A minibinder against translation initiation factor IF-3

We start with a 74-residue minibinder, modelled as four strands and a helix, that lays its first strand alongside a strand of its target, bacterial translation initiation factor IF-3.

Here is the target, possibly just one domain of the protein: MNNRIRAAKMLLIDEDGTSLGVQPLFSALAKSRERGLDLVEISPNNNPPVCKIMDFGKFKYEQEKKERENKQKSKNLELKEIRLSAKIGEHDLQIKANKAKELADKGHKILVSLKLHGRENIFVGRAIEVIKKFADMVGMDLLEQPKKLGNQIRVNLISRKEQKDAKTEDSQSER

And here is the starting design: QSFEEYYFRVIPADSEDDADDPDAIRFRLVINQGRAYLFRDDDDDDEREGYYFASDDYKGEEFVEFFRELYALQ

A model of the two together, with the target as the first chain:
Amino acid sequence: MNNRIRAAKMLLIDEDGTSLGVQPLFSALAKSRERGLDLVEISPNNNPPVCKIMDFGKFKYEQEKKERENKQKSKNLELKEIRLSAKIGEHDLQIKANKAKELADKGHKILVSLKLHGRENIFVGRAIEVIKKFADMVGMDLLEQPKKLGNQIRVNLISRKEQKDAKTEDSQSER
Amino acid sequence: QSFEEYYFRVIPADSEDDADDPDAIRFRLVINQGRAYLFRDDDDDDEREGYYFASDDYKGEEFVEFFRELYALQ
Repeated sequence: MNNRIRAAKMLLIDEDGTSLGVQPLFSALAKSRERGLDLVEISPNNNPPVCKIMDFGKFKYEQEKKERENKQKSKNLELKEIRLSAKIGEHDLQIKANKAKELADKGHKILVSLKLHGRENIFVGRAIEVIKKFADMVGMDLLEQPKKLGNQIRVNLISRKEQKDAKTEDSQSER
Repeated sequence: QSFEEYYFRVIPADSEDDADDPDAIRFRLVINQGRAYLFRDDDDDDEREGYYFASDDYKGEEFVEFFRELYALQ
């Protein structure tokens, strides 16, 4: 529910990185259209927002080309994000776990993220529990302690190292 | 270990709607352990597939530095 920005001001960055200073929205749009370029707005923590004029189609094309090249070189460079919510139901959680397992079996790296809404303190403990349960359902470990960044908690999954190199219990009773 | 996240949206040059176009394309740039991953931030947060580029190649890191610098402008 956002983005009714009329007469908004922004710090405008030209295509070459030069600052054009604070501009009203209509002026920034006019400038981008004159150049046949896109206006890219950086998301909401800036005041005023920062915008840059750029050819986003070229950027996207180069990004897609590089992604194709990376797939040819190594699957280990591909990161797949699985998004959870603190209130996710058991059925949906299992569906996402099956997806994550499929991706991991193909060699993809798995990033788990959980977006918090409303009262963060109430949801943080539950969110960590959901993430830990998810990792167990996938059969993987958390790479590190889940870290809250803003309103999200994120962590990479890592494969369990063969569950253990061996059971430490020797069947010593059968000697 | 660093995990950074940047949101941005793109208003295409050929759009005749104003900047409040609800169809503006939204992206999220994730920097994870020195690599950049570009995800499209669709309305359905639970089923998105990430765009991905990552490289020991400086070109990926140059894109990361570009957006990192842009985000830091105040």

All the structures and binding effects we discuss are model predictions and should not be taken as experimental findings.

The binder's Tyr7, Arg9 and Ile11 pair backbones with the target's Ser43, Glu41 and Leu39. Its Phe8, Val10 and Phe27 gather around target Phe56, its helix covers Ile42, and its later strands reach target residues 77 to 81. We compare each design with the best so far, which we call the reference.

Take F39H. Between the reference and this variant, the better predicted binder is the reference. In the binder's third strand, Phe39 rests against target Glu81. With histidine there is no reliable pose to inspect, but a smaller, more polar ring may cover that surface less well.

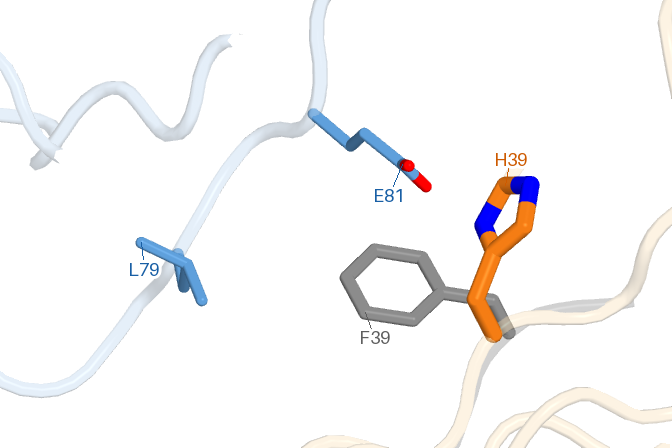
F39H laid onto the earlier pose near target Leu79 and Glu81, with the old side chain gray, the new one orange and target residues blue. In every panel, a dashed line is a polar contact in that particular model; a bond that most other predictions lack is treated as absent in the text.

In this model, F39L appears to leave the binder worse at binding the target. Again the pose is uncertain. Leucine is hydrophobic, so taken with histidine, this suggests that phenylalanine's size and shape matter against Glu81.

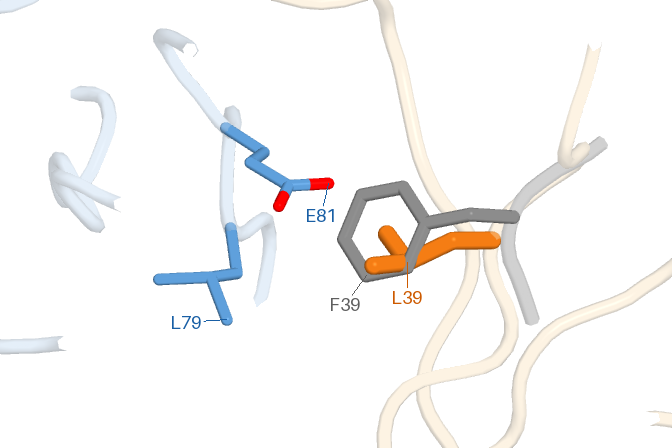
F39L laid onto the earlier pose, with target Leu79 and Glu81.

Once Q1R, N32R and F67L are introduced together, the predicted interaction weakens. In the reference, binder Gln1 has no lasting contact, Asn32 hydrogen-bonds to target Asn156, and Phe67 lies on target Ile42. The variant finds no convincing placement. Losing the hydrogen bond or shrinking the helix contact could each hurt, and we cannot separate them.

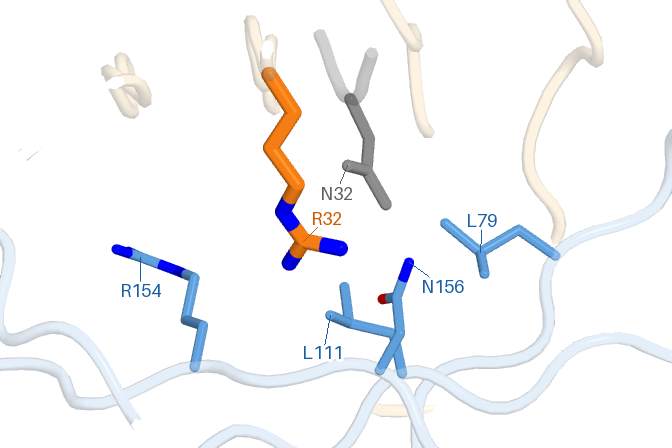
N32R laid onto the earlier pose, with target Leu79, Leu111, Arg154 and Asn156.

Next come V10I, I11A and D46T, and the model prefers the reference. Binder Val10 touches target Asp38, Val40 and Phe56, Ile11 covers Leu29 and Leu39, and Asp46 forms a salt bridge with Lys96. Alanine offers less hydrophobic surface and threonine has no charge, but with three changes and no trustworthy pose, the cause stays open.

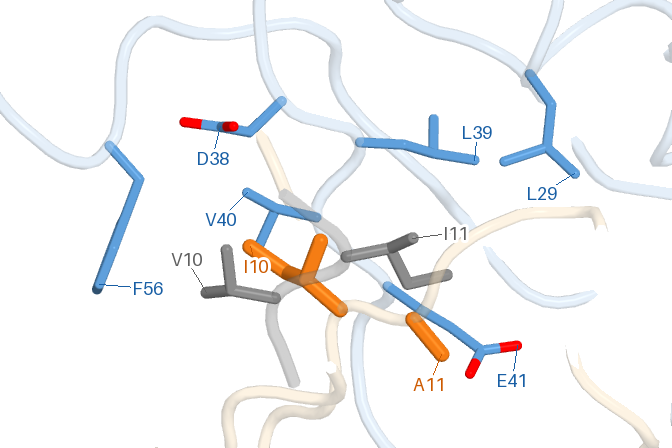
V10I and I11A laid onto the earlier pose, with target Leu29, Leu39, Val40 and Phe56.

Y52P, in this model, leaves the binder far better at binding, and becomes the reference. In the fourth strand, Tyr52 touched target Glu67, Leu77 and Glu78 and hydrogen-bonded to Leu77's backbone. Proline keeps only the packing on Leu77 and Glu78, and the pose shifts. Binder Asn32 now reaches target Leu79, and Gln33 reaches Leu143 and Asn156, while a few other contacts go. Proline restricts the backbone, so the gain may come from reseating the binder.

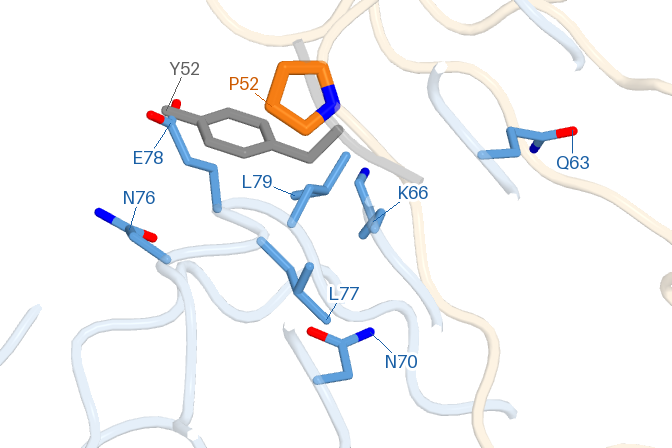
Y52P, with target Gln63, Lys66, Leu77, Glu78 and Leu79.

With D57F, the computed interaction weakens. Asp57, in a binder loop, has no steady partner, and phenylalanine only grazes target Glu67. The pose moves, with binder Glu47 leaving target Leu103 and binder Phe63 trading Met54 for Phe59. This charged surface seems to offer the ring little to bury itself against.

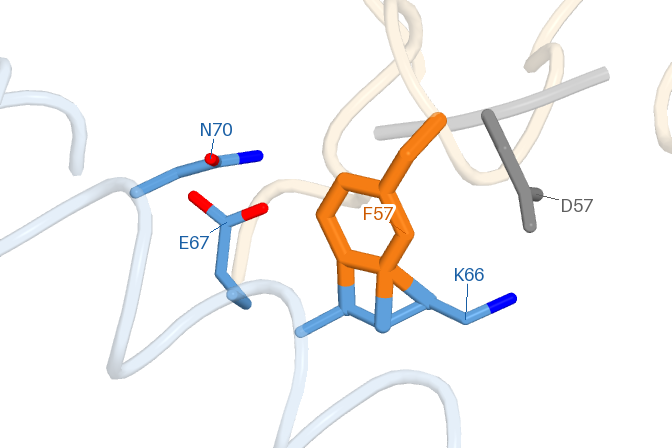
D57F, with target Lys66, Glu67 and Asn70.

Between the reference and Y51H, neither is clearly the better predicted binder, so we keep tyrosine. Binder Tyr51 leans on target Lys66, whereas histidine hydrogen-bonds to Glu78. Elsewhere, binder Phe63 gains target Phe59 and Val10 loses Val40. The exchanges may simply balance.

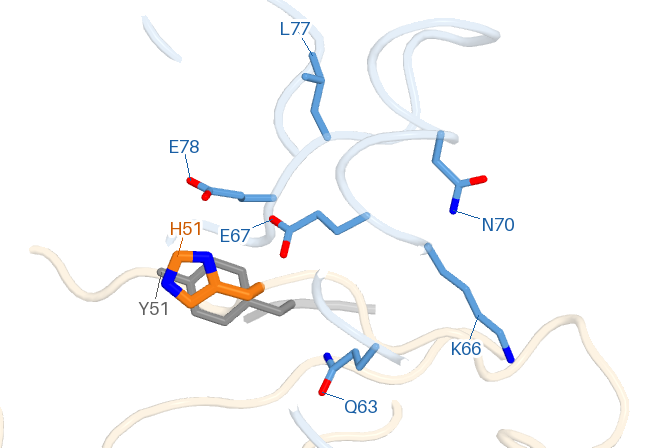
Y51H, with target Lys66, Glu67 and Glu78.

F27Y appears to make the modelled binder far worse. Phe27, in the second strand, sits against target Phe56, and the tyrosine variant has no dependable pose. The only addition is a hydroxyl, which may be crowded or buried without a partner.

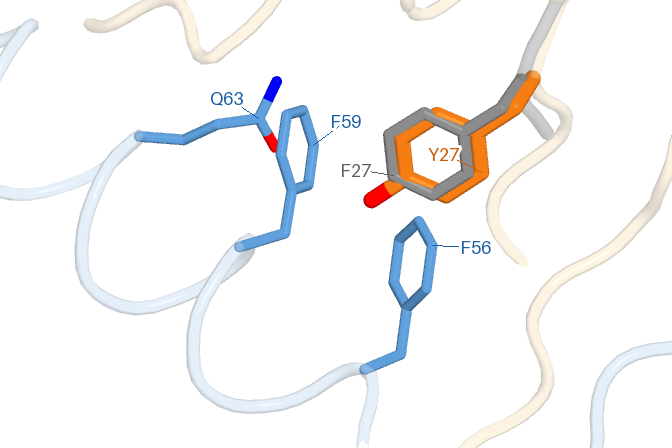
F27Y laid onto the earlier pose, with target Phe56, Phe59 and Gln63.

Introduce K59E, and the predicted interaction weakens sharply. Lys59, in the binder's helix, has no steady target contact here, and the variant cannot be placed reliably. The contacts don't explain this, though reversing a charge could disturb longer-range attraction or the binder's own fold.

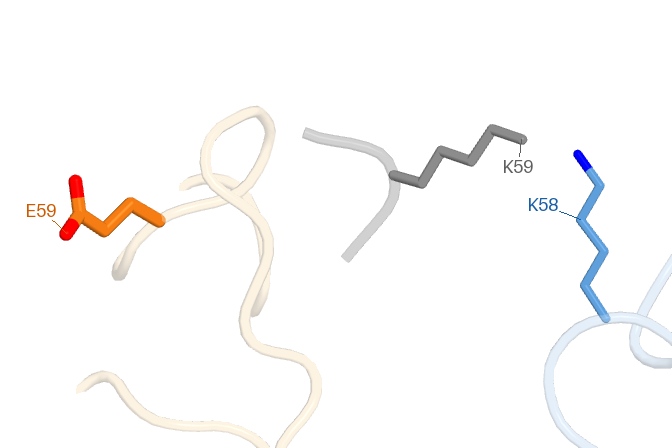
K59E laid onto the earlier pose, with target Lys58.

Now R40E, R48L and E49T together. The variant is the better predicted binder, and all three carry forward. Binder position 40 has no regular target contact either way. In the fourth strand, Arg48 formed a salt bridge with target Glu81 but sat near the like charge of Arg83. Leucine keeps the packing on both and the backbone bond to Glu81, without either charge interaction. Thr49 replaces a salt bridge to target Lys80 with a hydrogen bond and also touches Glu78. Neutral side chains may suit these alternating charges, although no single replacement can take the credit.

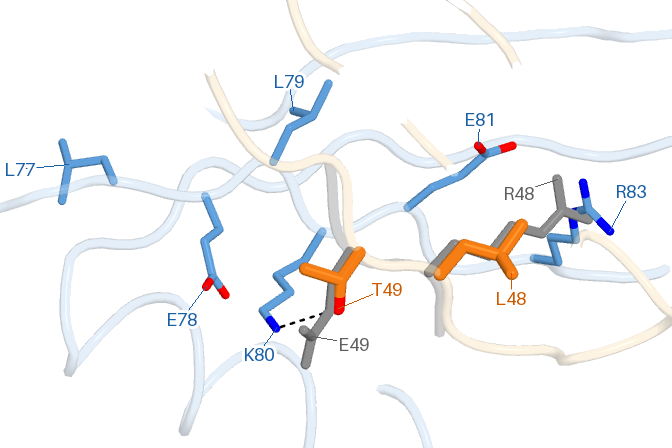
R48L and E49T, with target Glu78, Lys80, Glu81 and Arg83.

In this model, E5K, E16V and D20E together leave the binder far worse at binding. Binder Glu5 had a salt bridge with target Arg154, and lysine puts a positive charge there instead. In the binder's loop, Val16 loses a faint contact with target Arg33, Glu20 brushes Arg4 rather than Leu25, and Ser15 loses its hydrogen bond to Arg33. Repulsion is a plausible cause, but it is not isolated.

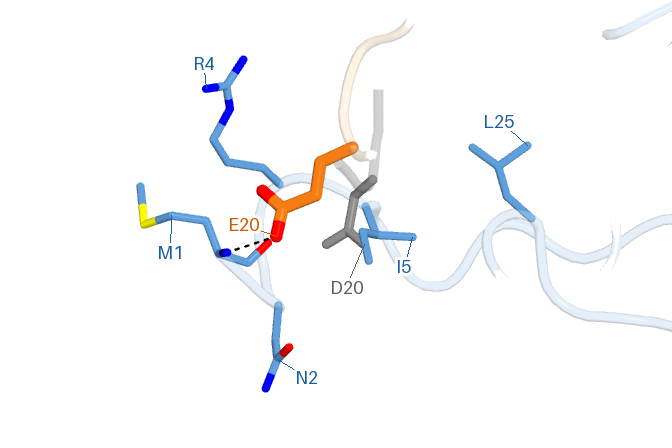
D20E, with target Arg4, Ile5 and Leu25.

Once L48E is introduced, the expected interaction weakens. Glutamate keeps the backbone bond and gains a salt bridge with target Arg83, but loses leucine's packing on Glu81 and sits near that residue's negative charge. It mirrors the arginine we saw earlier: either charge attracts one neighbour and presumably repels the other.

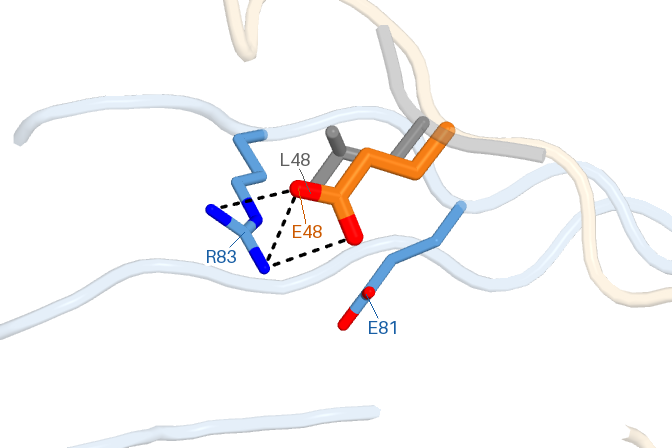
L48E, with target Glu81 and Arg83.

We return to Y51H, on the current reference. This time the variant is the better predicted binder, and we keep it. Binder Tyr51 now packs on target Glu78, and histidine turns that into a hydrogen bond, while binder Val10 again loses Val40. The contacts don't fully explain the different result, but the replacement's value appears to depend on its surroundings.

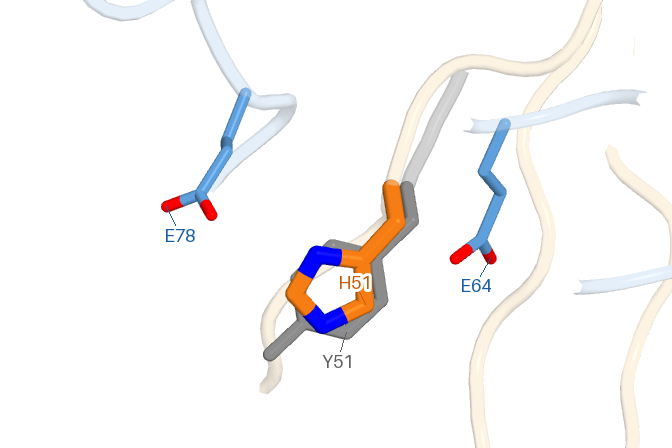
Y51H, with target Glu64 and Glu78.

F8L leaves the modelled binder far worse at binding. In the first strand, Phe8 spans target Val40, Ile42 and Phe56, while leucine reaches only the last two. Binder Val10 regains Val40, but Phe3, Ser15 and Phe53 each lose a contact. The smaller side chain probably underfills this hydrophobic patch.

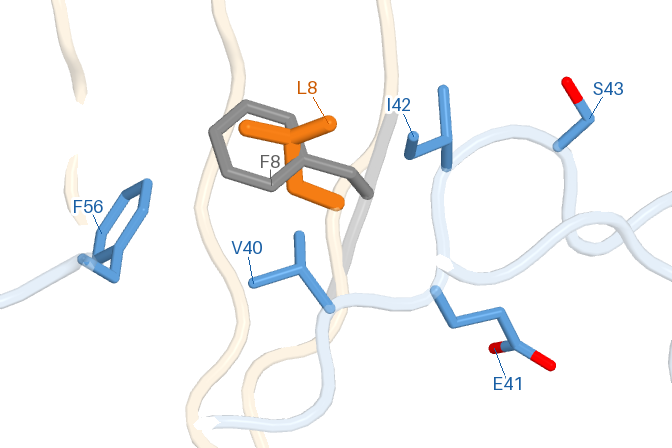
F8L, with target Val40, Ile42 and Phe56.

With Y7Q, G50W and F53L together, the predicted interaction weakens greatly. Binder Tyr7 only skims the target, Gly50 pairs backbones with target Leu79, and Phe53 contacts target Phe59, Gln63 and Glu64. No credible pose emerges. Tryptophan might obstruct the strand pairing, or leucine might cover too little, and we cannot tell which change is responsible.

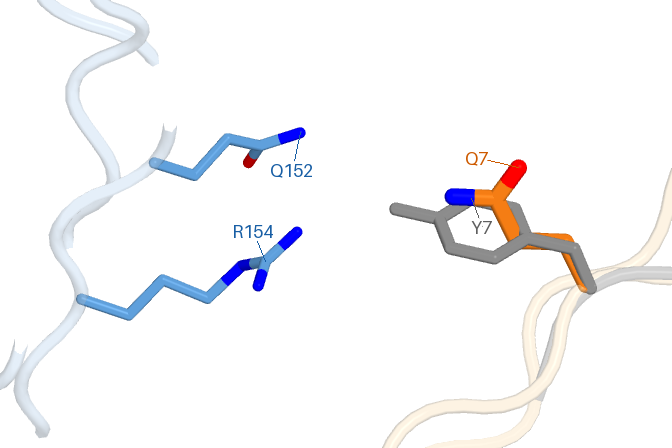
Y7Q laid onto the earlier pose, with target Gln152 and Arg154.

Our best design therefore carries R40E, R48L, E49T, Y51H and Y52P. It has a confidently modelled interface and is predicted to bind far better than the start.

Its sequence is: QSFEEYYFRVIPADSEDDADDPDAIRFRLVINQGRAYLFEDDDDDDELTGHPFASDDYKGEEFVEFFRELYALQ

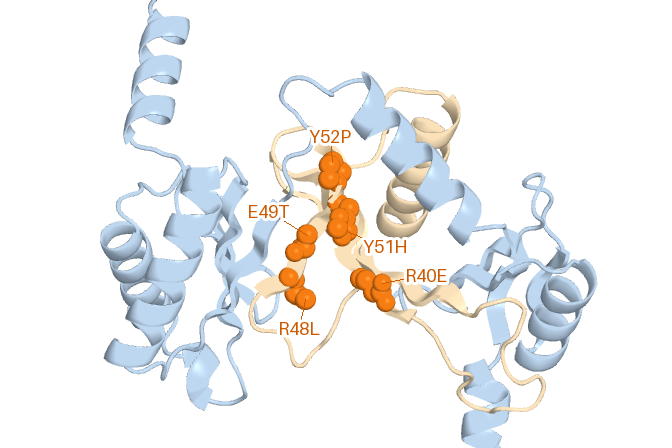
The final complex, with the target pale blue, the binder pale orange and the side chains that differ from the start as orange spheres.

So what does this target want? The predictions favor backbone pairing along two stretches, with binder Arg9 and Ile11 against target Glu41 and Leu39, and binder residues 46, 48 and 50 against Arg83, Glu81 and Leu79. They favor phenylalanine at binder positions 8 and 27, around target Phe56, and at 39, over Leu79 and Glu81. Along the binder's fourth strand, they favor an uncharged, hydrophobic residue at 48, proline at 52 and, in the final setting, a hydrogen-bonding histidine at 51.

They also favor keeping binder Lys59, which in the final model forms a salt bridge with target Glu62, and Asp57, which forms one with Lys66. Less certainly, since these changed only in groups, they support Glu5 facing target Arg154, Thr49 beside Lys80, and a small residue at 50. What they discourage is shrinking those three phenylalanines, adding a hydroxyl at 27, putting an aromatic ring at 57, or buying a salt bridge at 48 at the price of a like charge next door.